The target is a Bro-N domain-containing protein from Bacteroidales, possibly a single domain of it. Its binding site is made up of several loops and the adjoining helices.

Target sequence: MENRGYITITGLENKDEQPIVSVKIENGNVWMTKHELARLFGVFVQTIDANVRSIFKSRLLYDGDVTTTEKQDKSIVTYYNLEAIIFLSFRINTYCTKLFREWVLNSLCEHKRLQEKKPEVLVVFNPGSNRTTISYN

Starting nanobody (VHH) sequence: EVQLVESGGGLVQPGGSLRLSCAASGFNLEFSFMSWVRQAPGKGLEWVATIGQGPNDTDYVDSVKGRFTISRDNAKKSLYLQMNSLRAEDTAVYYCAKLANYPDEIEYRGQGTLVTVSS

Modelled complex:
């Protein structure tokens, strides 16, 4: 699966480093496998599986809305979209999920501050681009 | 300078218990996958247990399930292995290990602590 975005957390190895959450959104989304989510959140894949099963069983999310599959040689790979990833980050309690949740909240607050910088904020979309241009007078 | 220092090994009778400790320094223990591995005399390394960031995010080799418990205390920068119902085949040097990535290759290990299970 190409152009699926990414989420990474770096700066975790040394106590003198500041953790950095990096997110690249492609076509309005991010798609990650269970193994990638396990690495991101610092848990076993079985922990991701258990939480995904619980979320779908309780109908908090629907698998058809937040997953897609791709056939790879001898297996089927399932990808989870940004909504599922965010939902998982609030169900799983690790240091890495806390860092990601803080990024989510800060991103929301930053978006709100940009909208409150009136009088003029322009949001420009180009067909075939996910770039947003913000202008101030 | 990652350092891992194991302690708590010794001689114990079959059916007995030991608690191994590992003092960790030079890295952020709370973000790391940590393992115990062991080496019986004349044999290769055997994976025993791994713990992720969550306290219940653990996995064990089948031969120790239900007998051994891996845990950590991030405030004390320590990893533990509680070993119960010990058997002669548990005799080995036990190593604390820091993994490079999600549960992959050993990046660092300590000097080990000897556990001998014998009558």
């Amino acid at each position: 699966m190409e152009n699926r975005g990414y989420i990474t957390i770096t700066g975790l190895e040394n106590k003198d480093e500041q953790p950095i959450v990096s997110v690249k959104i492609e076509n309005g989304n991010v798609w990650m496998t269970k193994h990638e989510l396990a690495r991101l959140f610092g848990v076993f894949v079985q922990t991701i599986d258990a939480n995904v099963r619980s979320i779908f069983k309780s109908r908090l999310l629907y698998d058809g809305d937040v997953t897609t599959t791709e056939k790879q040689d001898k297996s089927i790979v399932t990808y989870y979209n940004l909504e599922a990833i965010i939902f998982l980050s609030f169900r799983i309690n690790t240091y890495c999920t806390k860092l990601f949740r803080e990024w989510v909240l800060n991103s929301l607050c930053e978006h709100k501050r940009l909208q409150e910088k009136k009088p003029e904020v322009l949001v420009v979309f180009n067909p075939g681009s996910n770039r947003t241009t913000i202008s101030y007078n | 300078e990652v350092q891992l220092v194991e302690s708590g090994g010794g001689l114990v009778q079959p059916g007995g218990s030991l608690r191994l400790s590992c003092a960790a320094s030079g890295f952020n223990l709370e973000f790391s996958f940590m393992s115990w591995v062991r080496q019986a005399p004349g044999k290769g390394l055997e994976w025993v247990a791994t713990i992720g960031q969550g306290p219940n995010d653990t996995d064990y080799v089948d031969s120790v399930k239900g007998r051994f418990t891996i845990s950590r205390d991030n405030a004390k920068k320590s990893l533990y292995l509680q070993m119960n119902s010990l058997r002669a085949e548990d005799t080995a040097v036990y190593y604390c290990a820091k993994l490079a990535n999600y549960p992959d290759e050993i990046e660092y290990r300590g000097q080990g602590t000897l556990v001998t299970v014998s009558s």

All structures and changes in binding described here are computed, not measured. Residues are numbered sequentially along each chain, without an antibody numbering scheme.

In the starting design, CDR1 lies against the target's L12–K15 loop and Y95, CDR2 spans target G42–T47 and T94–C96, and CDR3 reaches target E13, R39 and F44. Each variant is made from and compared with the reference, the best design so far, which is initially this one.

The Q53K+K98N variant is predicted to be strongly detrimental. In the reference, binder Q53 hydrogen-bonds to the backbone of target G42, Y95 and C96, and binder K98 forms a salt bridge with target E13. The variant cannot be placed reliably on the target, and disruption at either position could be responsible.

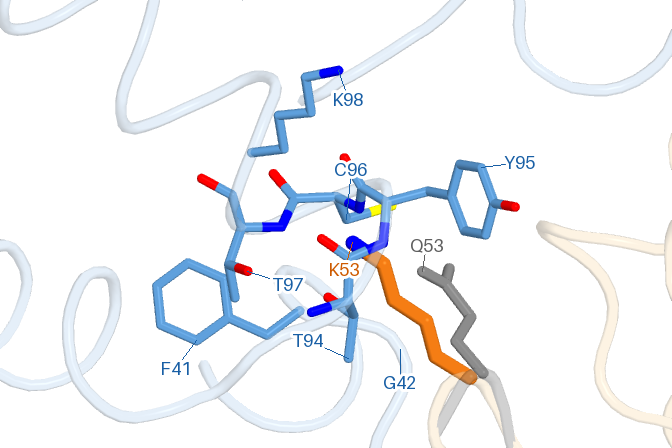
Q53K laid onto the reference pose near target G42 and T94–C96, with the old side chain gray, the new one orange and target residues blue. Only one of the repeated predictions is pictured each time, with dashes for its possible hydrogen bonds; the text goes by what most predictions agree on, which may be fewer bonds.

Predicted binding by G52Y+D57H trails far behind that of the reference. Binder G52 grazes target G42 and F44, while binder D57 hydrogen-bonds to target T47 and the F44 backbone. No dependable pose emerges, possibly because two added rings crowd this part of CDR2.

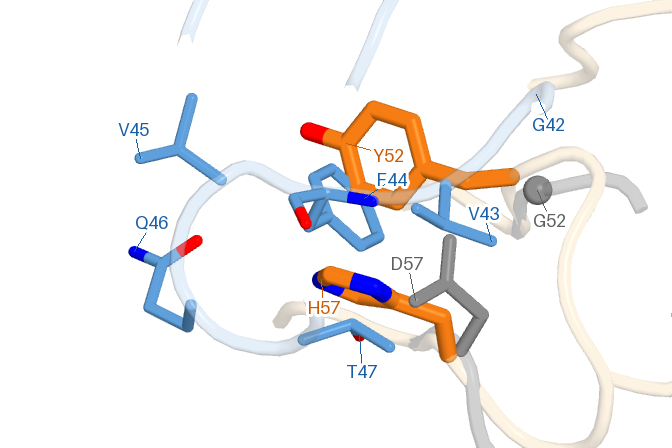
G52Y+D57H laid onto the reference pose beside target G42–T47.

For G52A+E107T, the computed effect on binding is favorable. The added methyl group of binder A52 rests against target V43 and F44, and binder T107 removes a negative charge from the vicinity of target E13. Closer hydrophobic packing is a plausible cause, although the two contributions are not separated. Both mutations enter the reference.

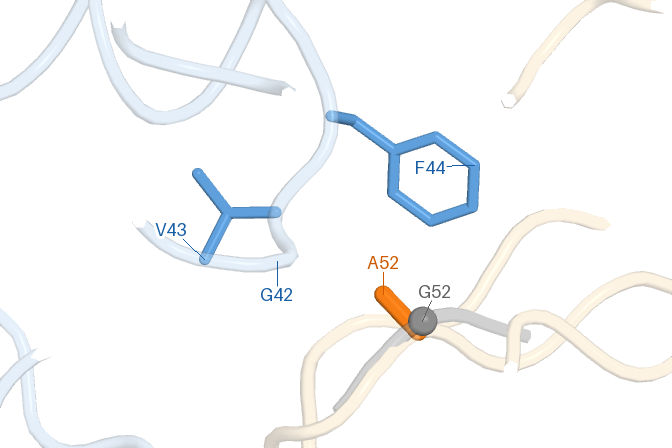
G52A beside target G42, V43 and F44.

The modelled verdict on F31Y+Q53M is detrimental. Binder F31 contacts target L12, Y95, C96 and L99, whereas the more polar tyrosine retains only Y95. Binder M53 keeps the main-chain bond to target G42 but, lacking a side-chain amide, loses the bonds to the target backbone at Y95 and C96. Either loss may matter.

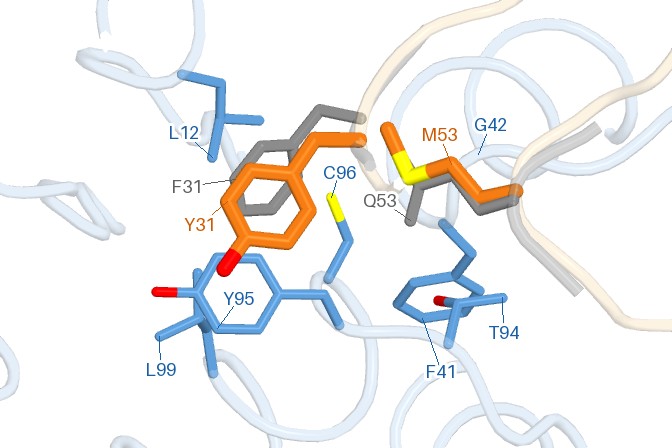
F31Y+Q53M with target L12, G42, T94–C96 and L99.

Binding by N28F+N101Q is expected to resemble that of the reference, which is kept. Binder F28 trades hydrogen bonds to the backbone of target L12 and N14 for packing along the same loop. Binder Q101 gains contact with target R39, and binder Y102 shifts from target F44 to R39. These exchanges appear to balance.

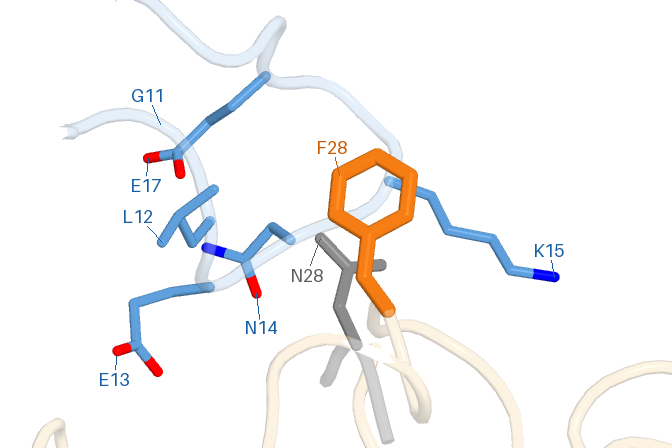
N28F beside target G11–K15 and E17.

For D59L+N101Y, the predicted effect is neutral, and neither mutation is retained. Binder L59 lies against target F44, as the aspartate did. Binder Y101 newly contacts target R39 and hydrogen-bonds to its backbone, yet the added interactions bring no evident net benefit.

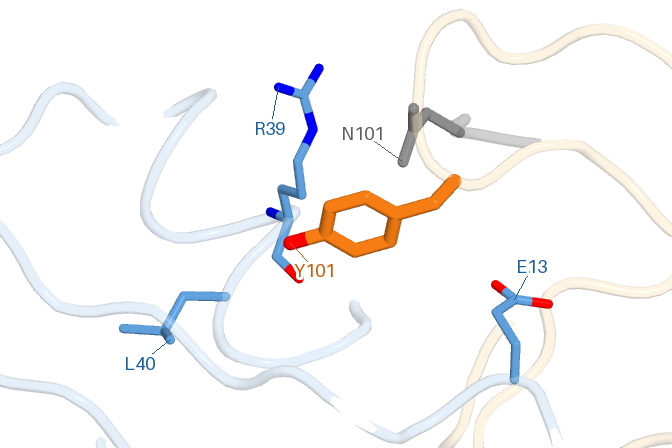
N101Y with target E13, R39 and L40.

The E30V+A52Q variant is computed to be severely detrimental. In the reference, binder E30 leans on target Y95, and binder A52 fits against target V43 and F44. The variant has no reliable bound arrangement. Glutamine, like tyrosine earlier, may be too large for position 52, although each came with a second mutation.

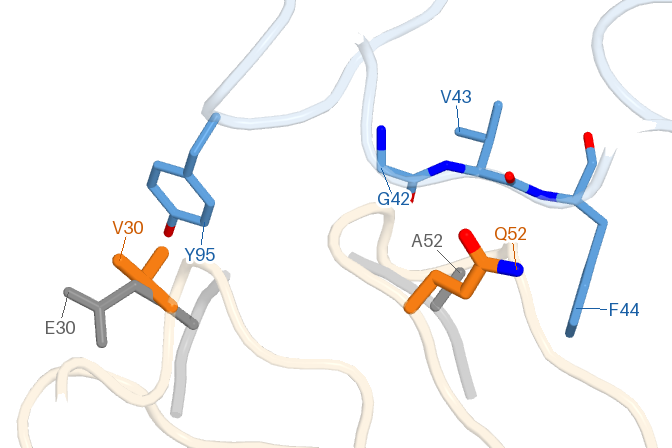
E30V+A52Q with target G42–F44 and Y95.

Predicted binding by F31R+S32Y surpasses that of the reference. Binder R31 packs against target L12, P19 and Y95 and hydrogen-bonds to Y95 and the backbone of L12 and N14. Binder Y32 bonds to target E13 and the L12 backbone, where serine made no lasting contact. Long side chains with polar tips seem to suit this loop's accessible backbone, even though binder N28 loses its own bonds there. Both mutations are carried forward.

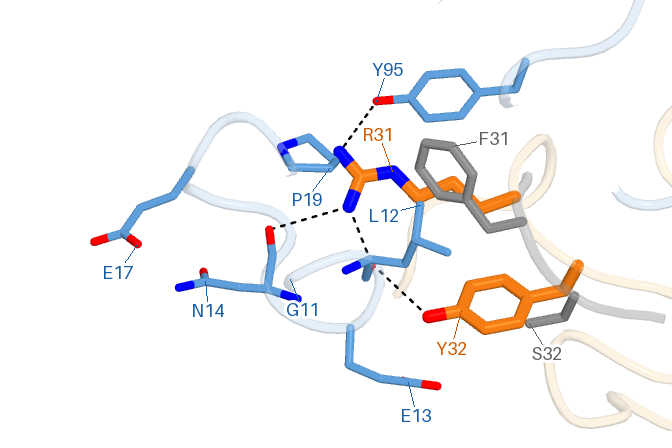
F31R+S32Y with target L12–N14, P19 and Y95.

For Y32V+G54N, the modelled effect is strongly unfavorable. Binder V32 no longer engages target L12 or E13, presumably because it is too short, and binder R31 loses its bond to target L12. Binder N54 gains a hydrogen bond to the backbone of target N93, but binder A52 and D57 lose contact with target V43.

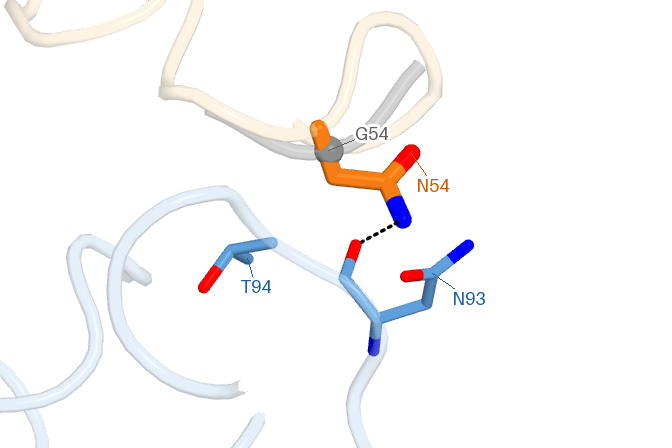
G54N beside target N93 and T94.

The prediction for R31Y+Q53L is heavily detrimental. The mutations replace two binder side chains that hydrogen-bond to the target backbone, arginine at target L12 and N14 and glutamine at target Y95 and C96. With no trustworthy pose for the variant, the loss of these anchors remains an inference.

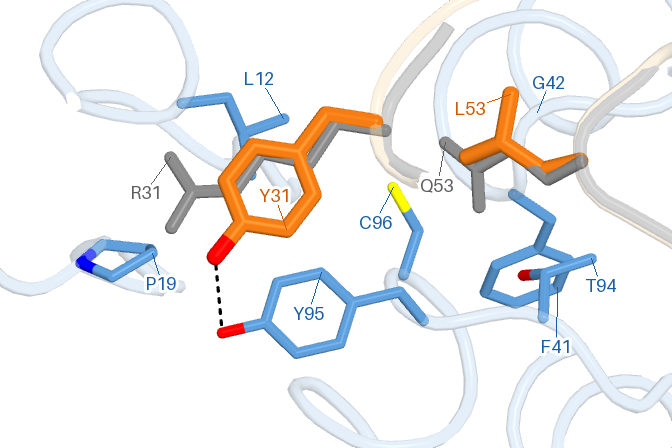
R31Y+Q53L laid onto the reference pose near target L12, P19, G42 and T94–C96.

Computed binding by E30L+T58L falls far short of the reference. Binder L30 only brushes target Y95, against which glutamate packed, and binder position 58 remains at the fringe of target F44. Binder R31 also loses its bond to target N14, and binder P103 its contact with target F44. The small changes at the mutated positions do not by themselves explain so large a decline.

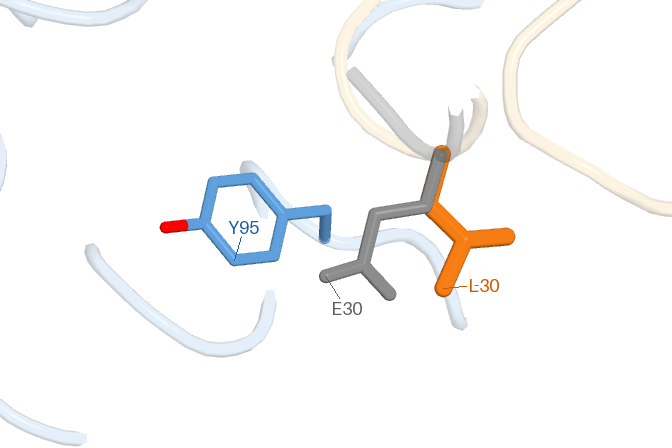
E30L beside target Y95.

For Q53M+D57Q, the expected effect on binding is highly unfavorable. Binder M53 preserves packing but gives up hydrogen bonds to target T94, Y95 and C96. Binder Q57 still bonds to target T47, though no longer to the F44 backbone. The result suggests that packing alone does not replace these polar interactions.

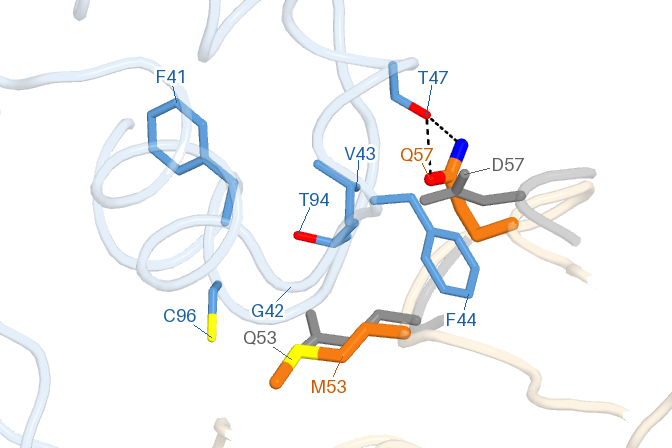
Q53M+D57Q with target G42–F44, T47, T94 and C96.

The R31Y+Y102G variant is predicted to be detrimental. Binder Y31 still touches target L12 and hydrogen-bonds to target Y95, but it lacks arginine's bonds to the loop backbone and its contact with target P19. Binder G102 gives up packing against target R39. Either change could account for the decline.

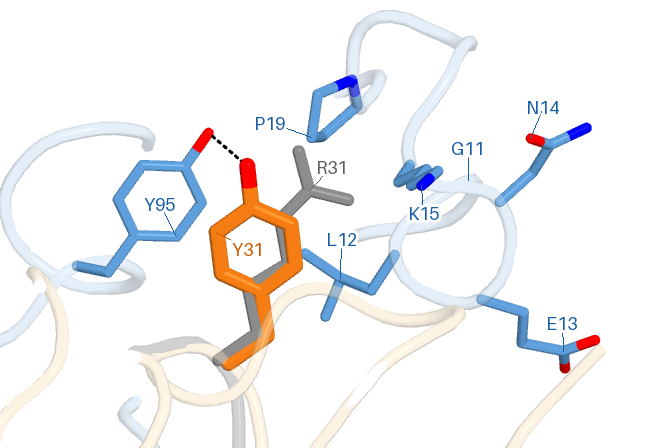
R31Y with target G11–K15, P19 and Y95.

Modelled binding by G54L+Y102G exceeds that of the reference. Binder L54 packs against target V43 and T94, supplying a nonpolar side chain where glycine made little contact. With the ring at binder position 102 gone, target R39 forms a salt bridge with binder D104 and a hydrogen bond with the backbone of binder N101. Since Y102G also appeared in the preceding variant, leucine may be the main contributor, but it is not tested alone. Both mutations join the reference.

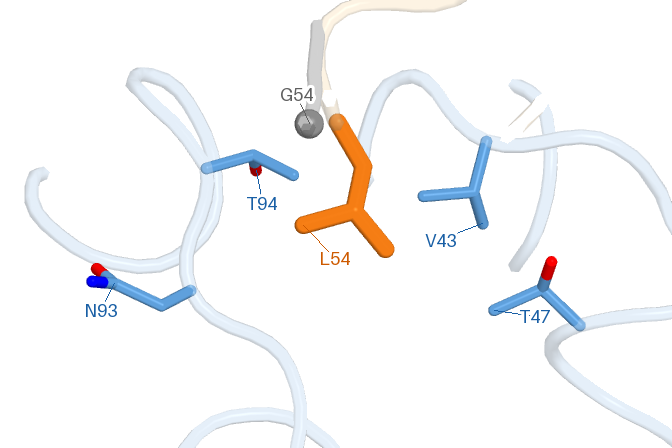
G54L with target V43, T47, N93 and T94.

For R31Y+N101D, the computed effect is strongly unfavorable. Binder Y31 again lacks the bonds to the backbone of target L12 and N14. Although binder D101 offers a complementary charge, it scarcely meets target R39, which loses both its hydrogen bond to that position and its salt bridge with binder D104. Weakening CDR1 and CDR3 together may explain the size of the drop.

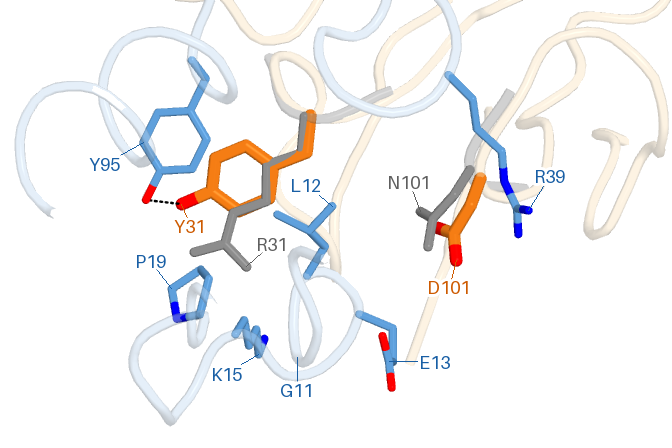
R31Y+N101D with target L12, P19, R39 and Y95.

The Y32F+D57G variant is modelled as inconsequential, and the reference stands. Binder F32 packs against target L12 and E13 without tyrosine's hydrogen bonds, while binder G57 forfeits the bonds to target F44 and T47. Those interactions may be dispensable here, or one mutation may offset the other.

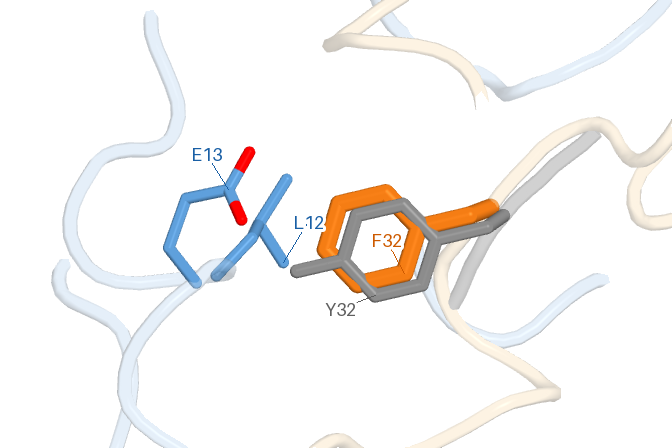
Y32F beside target L12 and E13.

Predicted binding by R31Y+Q53M trails that of the reference. Binder Y31 loses the bonds to the backbone of target L12 and N14. Binder M53 adds packing against target Y95 but makes no hydrogen bonds to target T94–C96. Both positions remain in contact, which again points to the missing polar interactions.

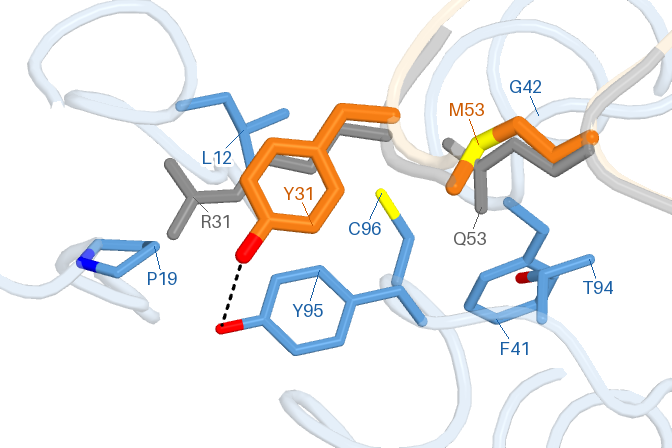
R31Y+Q53M with target L12, P19, G42 and T94–C96.

For Y32F+T107D, the predicted effect on binding is favorable. Binder F32 lays its ring against target L12 and E13, again without hydrogen bonds, and binder D107 returns a negative charge to the neighborhood of target E13. These contacts do not explain the gain. Both mutations are adopted.

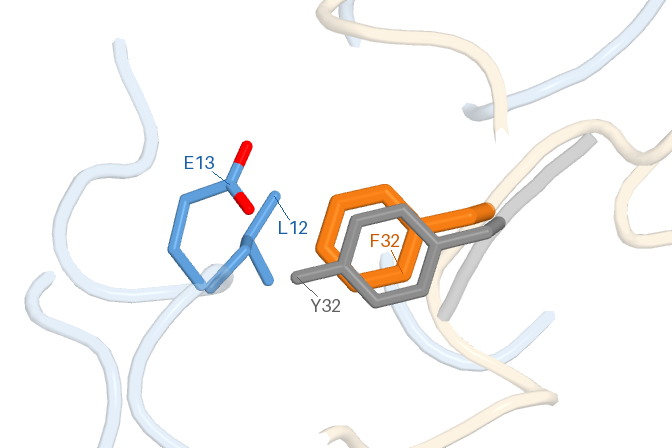
Y32F with target L12 and E13.

This variant is the best design overall, with a confidently modelled interface and predicted binding far better than at the start. It differs from the starting nanobody by F31R+S32F+G52A+G54L+Y102G+E107D.

Final sequence: EVQLVESGGGLVQPGGSLRLSCAASGFNLERFFMSWVRQAPGKGLEWVATIAQLPNDTDYVDSVKGRFTISRDNAKKSLYLQMNSLRAEDTAVYYCAKLANGPDEIDYRGQGTLVTVSS

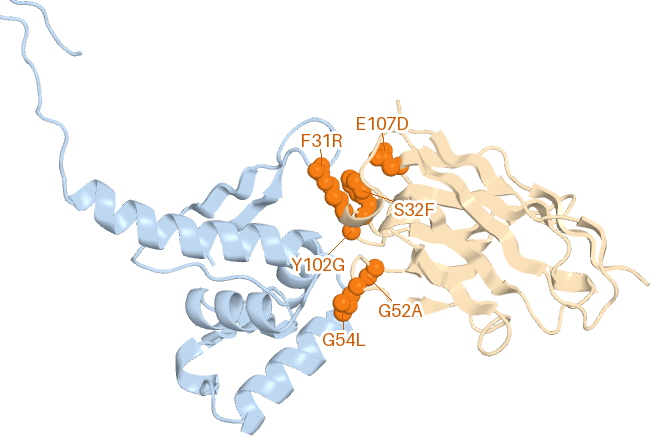
The whole final complex, with the target pale blue, the binder pale orange and the side chains that differ from the start as orange spheres.

The predictions favor a binder that hydrogen-bonds to the target's accessible backbone and packs closely around target V43 and F44. Binder R31 and Q53 appear to be the polar anchors, arginine reaching target L12 and N14 and glutamine engaging target T94–C96. Every variant replacing either fares worse, although always alongside another mutation. The favored packing residues are an aromatic at binder position 32, where a hydroxyl is not required, a small alanine at 52 and a hydrophobic leucine at 54. Binder F33, T50, D57, D59 and P103 surround target F44, binder E30 rests on target Y95, and glycine at binder position 102 is compatible with binder N101 holding target R39.

The same predictions argue against tyrosine at binder position 31, valine at 32, bulky residues at 52 and loss of the amide at 53. More tentatively, they disfavor aliphatic residues at 30 and aspartate at 101. They give no consistent reason to avoid a negative charge at 107, and extra contact with target R39 from larger side chains at 101 brings no evident gain.